The target is a bacterial SGNH hydrolase-type esterase domain-containing protein.

Target sequence: MEIAGKTVAFLGDSITEGVGVSEISKRYTDVFGALTGAVVLNYGISGTRIAKQKNPSPTEQWDLDFISRVDVMDRFADAVVVFGGTNDFGHGDAPLGKFTDRTEYTFYGACHVLYRKLIEKYPDAEIVIVTPLHRLSESAEINEYGLPCAPLKKYVEAIREVAEYYSLPLLDLYKNSGMQPSVEILREKYMPDGLHPSDAGAEKIADKLRDFFLSL

Starting nanobody, numbered sequentially along the chain: EVQLVESGGGLVQPGGSLRLSCAASGFIFEFHPMSWVRQAPGKGLEWVATISHSGKKTDYVDSVQGRFTISRDNAKKSLYLQMNSLRAEDTAVYYCARPMGYHLRSTTNLDKRGQGTLVTVSS

Here is the predicted structure of the unmutated complex.
Amino acid sequence: MEIAGKTVAFLGDSITEGVGVSEISKRYTDVFGALTGAVVLNYGISGTRIAKQKNPSPTEQWDLDFISRVDVMDRFADAVVVFGGTNDFGHGDAPLGKFTDRTEYTFYGACHVLYRKLIEKYPDAEIVIVTPLHRLSESAEINEYGLPCAPLKKYVEAIREVAEYYSLPLLDLYKNSGMQPSVEILREKYMPDGLHPSDAGAEKIADKLRDFFLSL
Amino acid sequence: EVQLVESGGGLVQPGGSLRLSCAASGFIFEFHPMSWVRQAPGKGLEWVATISHSGKKTDYVDSVQGRFTISRDNAKKSLYLQMNSLRAEDTAVYYCARPMGYHLRSTTNLDKRGQGTLVTVSS
Repeated sequence: MEIAGKTVAFLGDSITEGVGVSEISKRYTDVFGALTGAVVLNYGISGTRIAKQKNPSPTEQWDLDFISRVDVMDRFADAVVVFGGTNDFGHGDAPLGKFTDRTEYTFYGACHVLYRKLIEKYPDAEIVIVTPLHRLSESAEINEYGLPCAPLKKYVEAIREVAEYYSLPLLDLYKNSGMQPSVEILREKYMPDGLHPSDAGAEKIADKLRDFFLSL
Repeated sequence: EVQLVESGGGLVQPGGSLRLSCAASGFIFEFHPMSWVRQAPGKGLEWVATISHSGKKTDYVDSVQGRFTISRDNAKKSLYLQMNSLRAEDTAVYYCARPMGYHLRSTTNLDKRGQGTLVTVSS
């Protein structure tokens, strides 16, 4: 897909908002825009999850779930990039659920609701799904707020499965980002806090996203 | 193209009041927490107050607690700071700012900051 001059909307969390980079122009969305000539619409909001929560979060901004935010995104986009799920693991109260779920209150169900909603809003756009990056403590079964969770890989598997169900293009950064923070030299270079990309990490994401769009 | 434009500064006597305004554009204002920060002459930036995206939660630096009130109007894309019982130490350039990430009491994680409006408290 030729993307120069095209409008690309980014639905995401703190990684999309640019936490961890030295300045806003270094976040992966803006690096992608500079590499490709795309018009970037950044809808990243830190701490946010795909699924709705049963209980209010300590930080109320975290409850701006991806599903609800689709309604306020620009009416037009040539492409939409969805990069979420790490906070569903990290501090969410929605259980993983199962593939057949269609409720906003399980992770599987929320992915179904979200992807269908995006297809209906943007029927002519490329909708690209991005899997979460590796992060420190990703094998935990109790998250950072003491809530039960599945290991992060189970959320990645859910995203892969639901994206396939709707025939949506998937960029699998869990599998092939080259950024594994459990390896210290990679953490220091790409993800110093074990979660958020550095400038170098954001450049690597932007390069992979550009190459992925060229293949479509 | 995020723009933050402050207004309402001026010269006021100790004990007086001022109301600062900030007009926001270029982003979905109602999705973001907003802050006021200030810079006294010859000093670094000091965090003053933050308000959550919905307006339901507010937080203030101790020196202004009980005297200043941060508020927002999401329909008008506007942020406000009502400053009462002003003191000479409140003299500063006041900036409207959009914090980035999780550190809402910080001056180092500011995504955008306006041009500022000068408040002078002088007897």

All structures, and every judgment that a swap raises, lowers or preserves binding, are computed rather than measured.

## Variant 1: Asn109Leu

Asn109, in the binder's CDR3, has no lasting contact with the target. Swapping it for leucine is predicted to be neutral, so the starting design remains the parent. Leu109 only grazes target Val21 and Ser22. Elsewhere, CDR3 gains contacts with target Glu17, Val19 and Ile24 while binder Ser52 stops packing against target Glu60, with no evident net benefit.

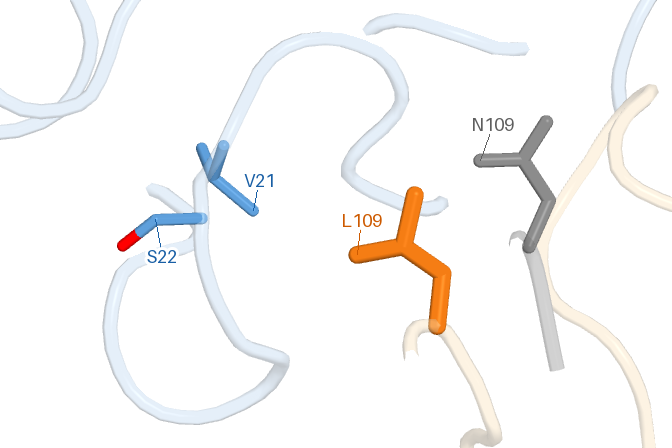
Asn109Leu, with the old side chain in gray, the new one in orange, and target Val21 and Ser22 in blue. Throughout, dashed lines are the polar contacts of just the one model drawn; some don't hold up in repeat predictions, and the text doesn't count them.

## Variant 2: Ser54Asn/Gly101Asn

In CDR2, Ser54 hydrogen-bonds to target Glu60 through both backbone and hydroxyl, while Gly101 in CDR3 lightly brushes target Glu17, Val19 and Ser46. Changing both to asparagine is expected to reduce affinity. The variant cannot be placed reliably on the target. Either larger residue might crowd the interface, but their effects are not separable here.

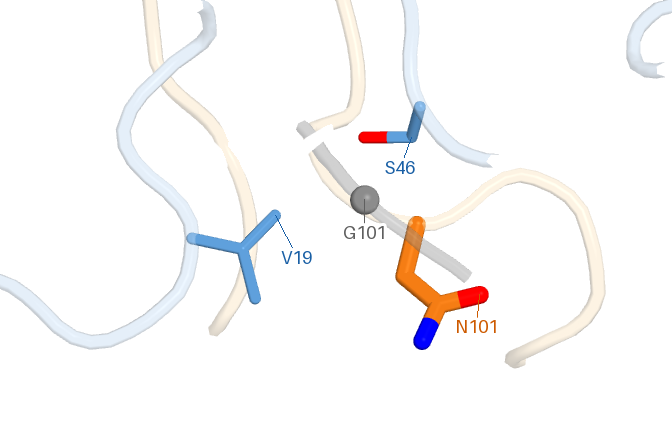
Gly101Asn with target Val19 and Ser46, the variant superimposed on the parent's pose.

## Variant 3: Lys56Leu

Lys56 in CDR2 makes only glancing contact with target Glu60. Leucine here is predicted to be deleterious, and the binding mode becomes uncertain. So slight a contact does not explain the result, although losing a positive charge near the glutamate may contribute.

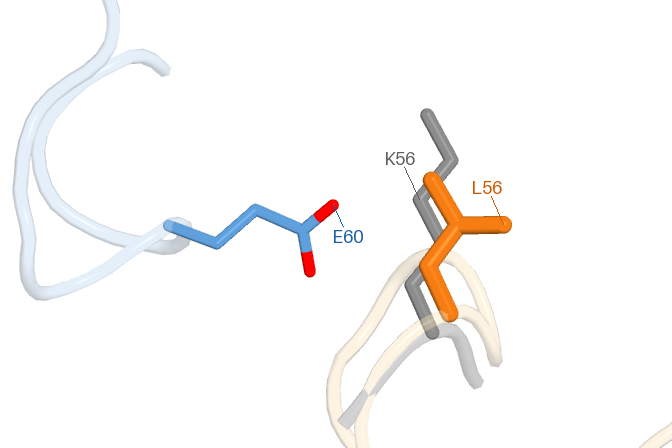
Lys56Leu with target Glu60.

## Variant 4: His32Arg

Arginine replaces His32 of CDR1, which just reaches target Glu17, Gly44 and Gln61. Affinity is expected to stay about the same, and the swap is not kept. Arg32 forms a salt bridge with target Glu17, but the cost of desolvating the charges and ordering a long side chain may cancel the attraction.

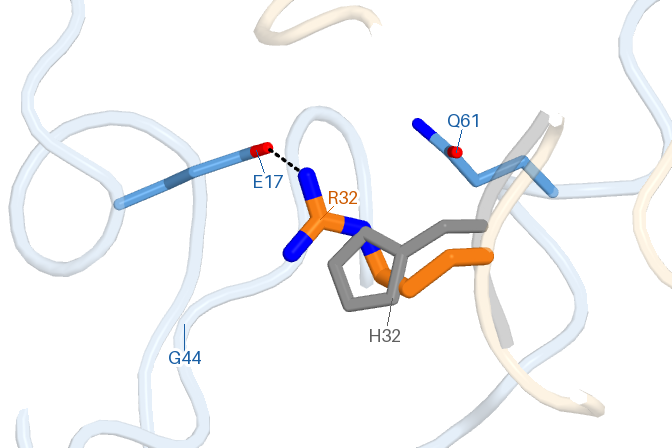
His32Arg with target Glu17, Gly44 and Gln61.

## Variant 5: Gly101Leu

Binder Gly101, in marginal contact with target Glu17, Val19 and Ser46, becomes leucine. This swap is predicted to destabilize the complex, and no dependable arrangement of the two proteins emerges. The loop may need glycine's small size or backbone freedom, which would also fit the asparagine-bearing variant 2.

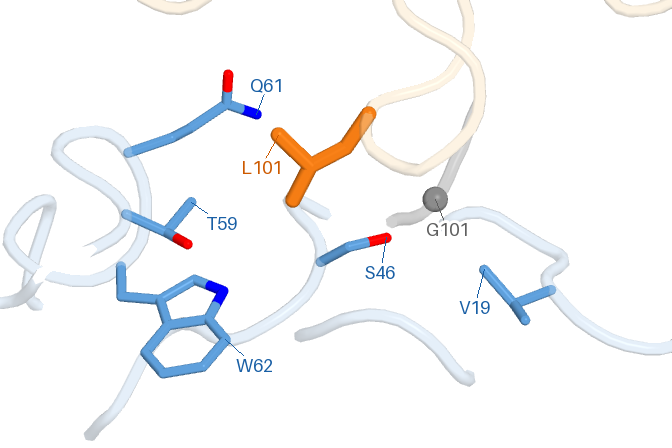
Gly101Leu with target Val19, Ser46, Thr59, Gln61 and Trp62.

## Variant 6: Ile28Trp

Ile28 in CDR1 rests against target Tyr43 and Val72. Tryptophan in its place is expected to reduce affinity. The new contacts cannot be assigned with confidence, but the indole may be too bulky for a nonpolar patch that accommodates isoleucine.

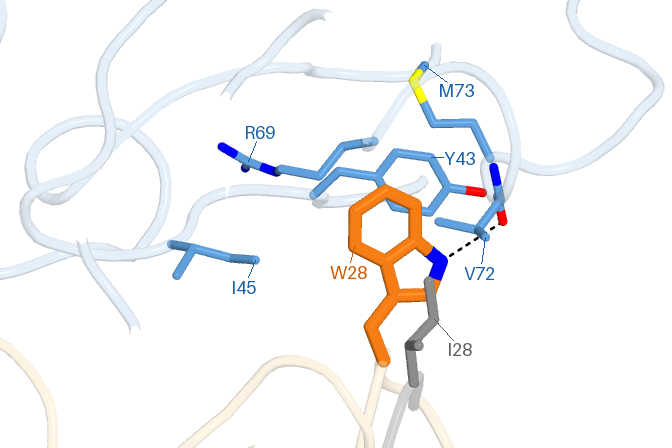
Ile28Trp with target Tyr43, Ile45, Arg69, Val72 and Met73.

## Variant 7: Tyr102Val

Tyr102 in CDR3 lies against target Ser14, Ser46, Gly47 and Trp62, and hydrogen-bonds to Ser14 and the Gly47 backbone. A swap to valine is predicted to be deleterious, leaving the binder's position unresolved. Valine has neither the ring's reach nor a hydroxyl, so it probably forfeits both packing and hydrogen bonds.

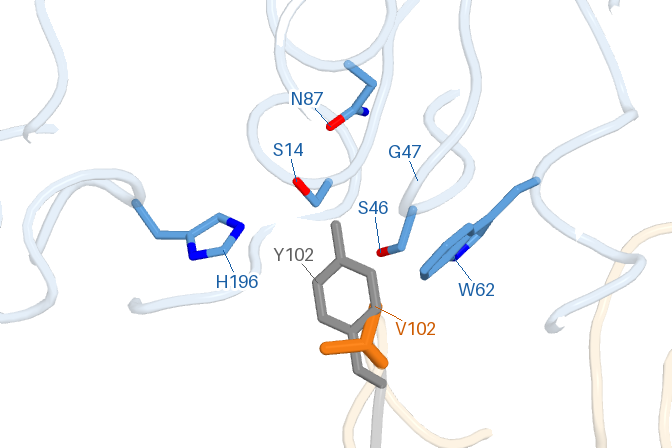
Tyr102Val with target Ser14, Ser46, Gly47, Trp62, Asn87 and His196.

## Variant 8: Ser54Phe

Phenylalanine replaces binder Ser54, a hydrogen-bond partner of target Glu60. The prediction is a less stable complex, with no well-defined geometry. The swap removes the hydroxyl and would put a large nonpolar ring beside a carboxylate. A preference for a small donor would fit both this result and variant 2.

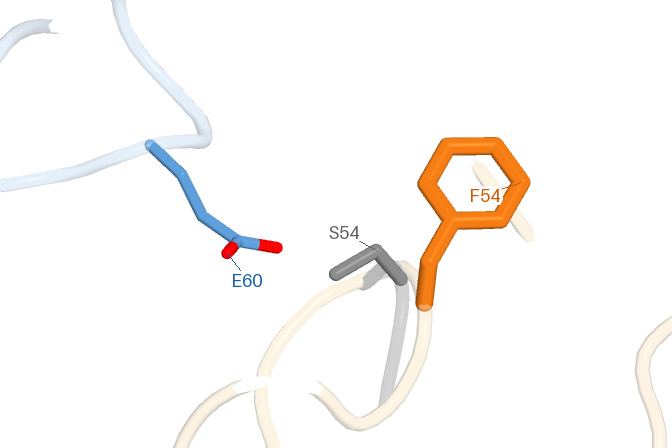
Ser54Phe with target Glu60, the variant superimposed on the parent's pose.

## Variant 9: His32Arg/Ser52Arg

Arginines replace binder His32, which skims target Glu17, Gly44 and Gln61, and Ser52 in CDR2, which packs against and hydrogen-bonds to target Glu60. Together they are expected to reduce affinity, and their contacts are uncertain. Since His32Arg alone is predicted to be neutral in this parent, Ser52Arg is the likelier cause. Despite its complementary charge, arginine may not fit where serine does.

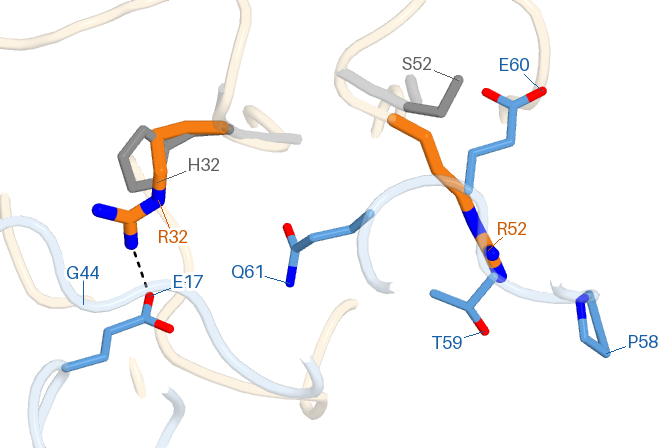
His32Arg/Ser52Arg with target Glu17, Gly44, Pro58, Thr59, Glu60 and Gln61.

## Variant 10: Ile28Pro/Met100Ile

Binder Ile28, on target Tyr43 and Val72, becomes proline, and Met100 in CDR3, on target Glu17 and Gly18, becomes isoleucine. The pair is predicted to be beneficial, and this variant becomes the parent.

Pro28 keeps the same partners, while Ile100 meets target Glu17 and Ile24. Binder His32 now packs against target Ile45, and binder Asp111 settles on target Ile24, no longer close to the like charge of Glu17. Proline may stiffen CDR1, and isoleucine may seat CDR3 with less repulsion, but neither swap can be credited alone.

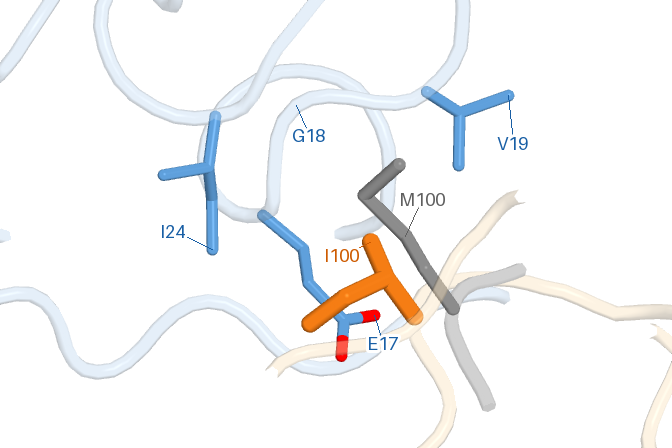
Met100Ile with target Glu17, Gly18, Val19 and Ile24.

## Variant 11: Pro28Arg

The binder's new Pro28, in contact with target Tyr43 and Val72, is swapped for arginine. This is predicted to destabilize the complex severely, and no convincing binding mode is found. Taken with Ile28Trp, the result suggests that the patch prefers a compact nonpolar residue to a large or charged one.

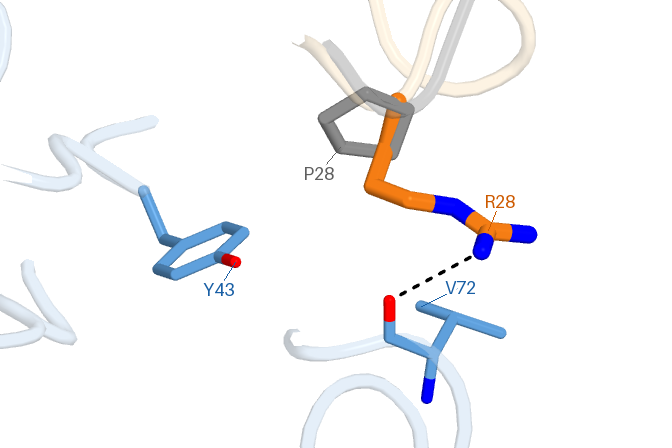
Pro28Arg with target Tyr43 and Val72.

## Variant 12: Phe31Leu

Phe31 in CDR1 sits among target Ile45, Leu64, Arg69 and Val72. Leucine here is expected to enhance affinity and is carried forward. Leu31 keeps the aliphatic partners and gives up Arg69. A smaller branched side chain may match this surface better than a flat ring, so fit appears to matter more than breadth of contact.

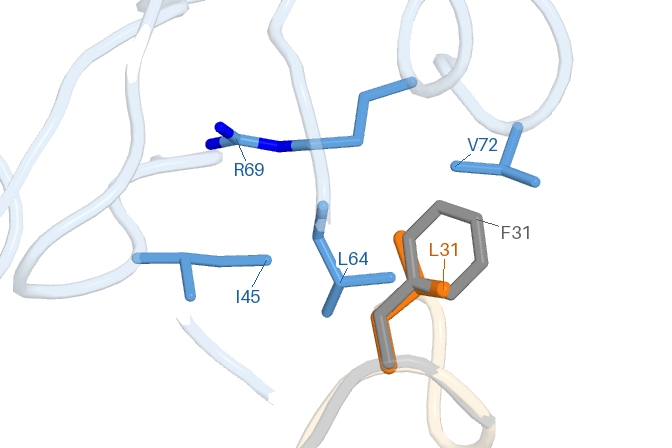
Phe31Leu with target Ile45, Leu64, Arg69 and Val72.

## Variant 13: Tyr102Gly

In this parent, Tyr102 retains its hydrogen bonds and contacts target Ser14, Val19, Ser46, Gly47 and Trp62. Cutting it back to glycine is predicted to be deleterious. Only a faint contact with target Ser46 remains. As with valine, loss of the ring and hydroxyl is the likely cause.

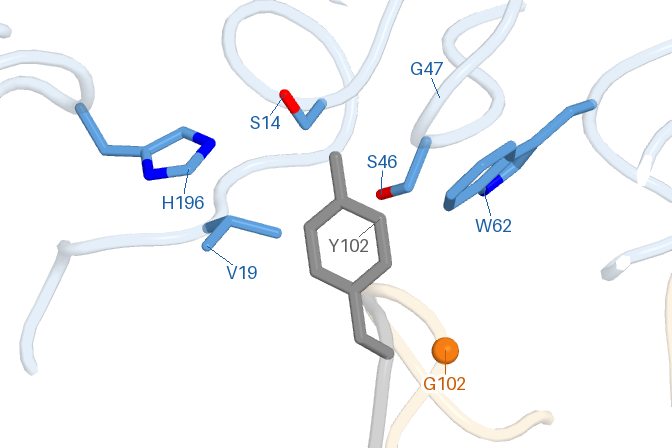
Tyr102Gly with target Ser14, Val19, Ser46, Gly47, Trp62 and His196.

## Variant 14: Ile100Asn

Asparagine replaces binder Ile100, which leans on target Glu17 and Ile24. A large reduction in affinity is expected, and the variant's placement is unreliable. The two side chains are similar in size, which points to polarity: an amide probably cannot supply the nonpolar packing that methionine and isoleucine offer.

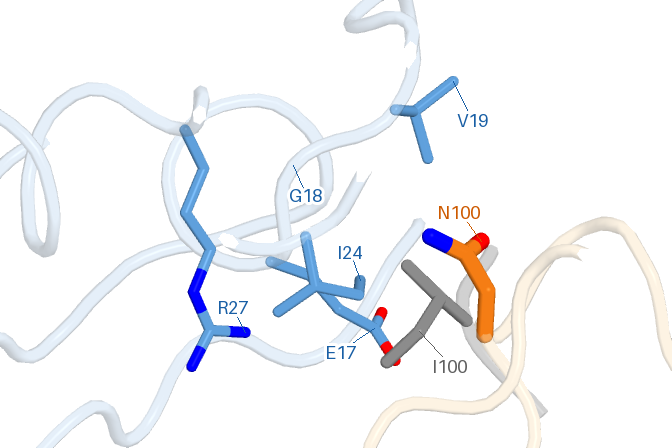
Ile100Asn with target Glu17, Gly18, Val19, Ile24 and Arg27.

## Variant 15: Asn109Leu

Binder Asn109 still lacks a steady partner, and leucine is tried again, now alongside Pro28, Leu31 and Ile100. This time the swap is predicted to stabilize the complex, and it joins the parent. Leu109 packs against target Glu23, presumably along its nonpolar carbons. The intervening swaps may have positioned CDR3 to reach a surface that it misses in variant 1.

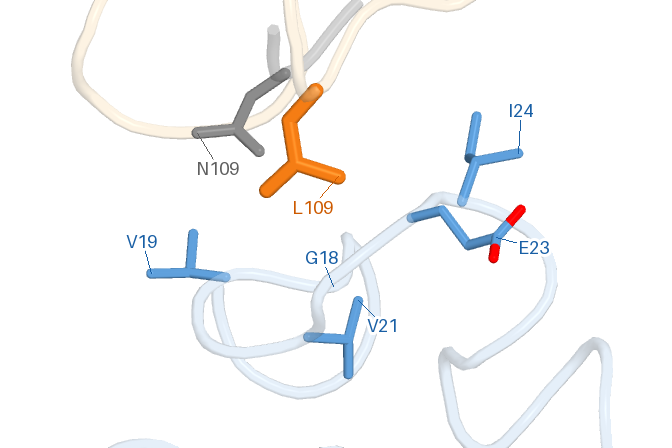
Asn109Leu with target Gly18, Val19, Val21, Glu23 and Ile24.

## Variant 16: His32Arg

Binder His32 now rests on target Ile45, and arginine is tried again. In this parent the swap is predicted to be strongly deleterious. Arg32 forms its salt bridge with target Glu17, and binder Asp111 gains one with target Arg27. However, the histidine's packing is lost, as is a hydrogen bond from the backbone of binder Leu31 to target Gln61. Unlike in variant 4, arginine seems to disturb a well-seated CDR1, at a cost that the ion pairs do not repay.

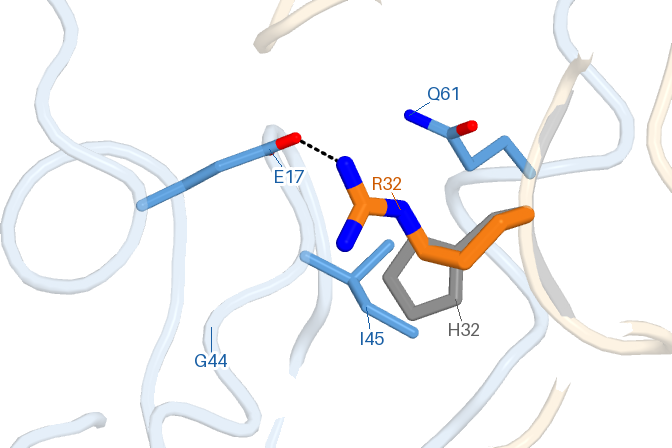
His32Arg with target Glu17, Gly44, Ile45 and Gln61.

## Variant 17: His32Arg/Tyr102Gly

Arginine replaces binder His32, which contacts target Ile45, and glycine replaces binder Tyr102, which engages target Ser14, Val19, Ser46 and Gly47. The combination is expected to reduce affinity sharply. Arg32 again pairs with target Glu17, but Gly102 holds no stable contact. The binder also loses the Leu31 backbone bond to target Gln61, and its Leu109 and Asp111 no longer pack against target Glu23 and Ile24. Both loops appear to loosen, although each swap's share is unclear.

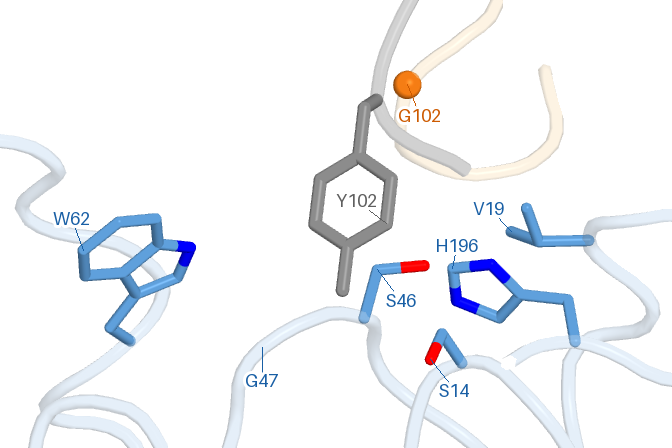
The Tyr102Gly swap of this variant with target Ser14, Val19, Ser46, Gly47, Trp62 and His196.

## What the predictions favor

The best design is variant 15, which carries Ile28Pro/Phe31Leu/Met100Ile/Asn109Leu. It is predicted to bind far better than the starting nanobody, through a confidently modelled interface.

Final sequence: EVQLVESGGGLVQPGGSLRLSCAASGFPFELHPMSWVRQAPGKGLEWVATISHSGKKTDYVDSVQGRFTISRDNAKKSLYLQMNSLRAEDTAVYYCARPIGYHLRSTTLLDKRGQGTLVTVSS

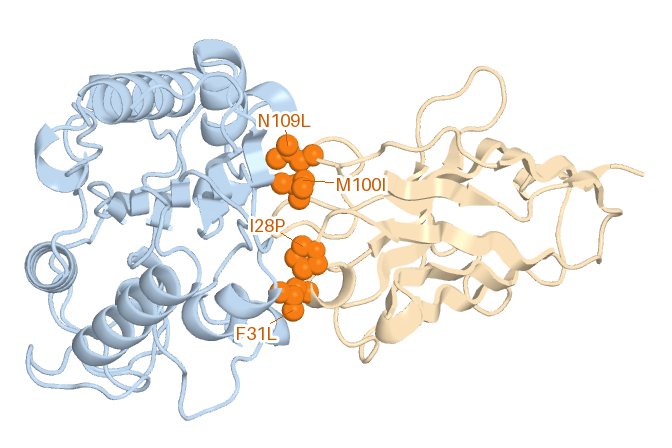
The whole final complex, with the target in pale blue, the binder in pale orange, and side chains that differ from the start as orange spheres.

In CDR1, the predictions favor compact nonpolar side chains: Pro28 against target Tyr43 and Val72, and Leu31 against target Ile45, Leu64 and Val72. They also favor preserving the binder's Leu31 backbone bond to target Gln61 and its His32 packing against target Ile45.

In CDR2, they favor the small hydroxyl donors Ser52 and Ser54 facing target Glu60, with binder Lys56 retained nearby. Binder His53 contacts target Glu60, Gln61 and Leu64, though no variant tests it.

In CDR3, they favor a nonpolar residue at 100 against target Glu17 and Ile24, glycine at 101, and tyrosine at 102 for ring packing and hydrogen bonds to target Ser14 and Gly47. Binder Asp111 rests on target Ile24, and leucine at 109 is predicted to help when it can reach target Glu23.

The predictions argue against large or charged residues at binder position 28, bulk at 52, 54 or 101, a polar amide at 100, and shortening Tyr102. They also disfavor trading established packing and hydrogen bonds for a salt bridge, even where the target offers a carboxylate.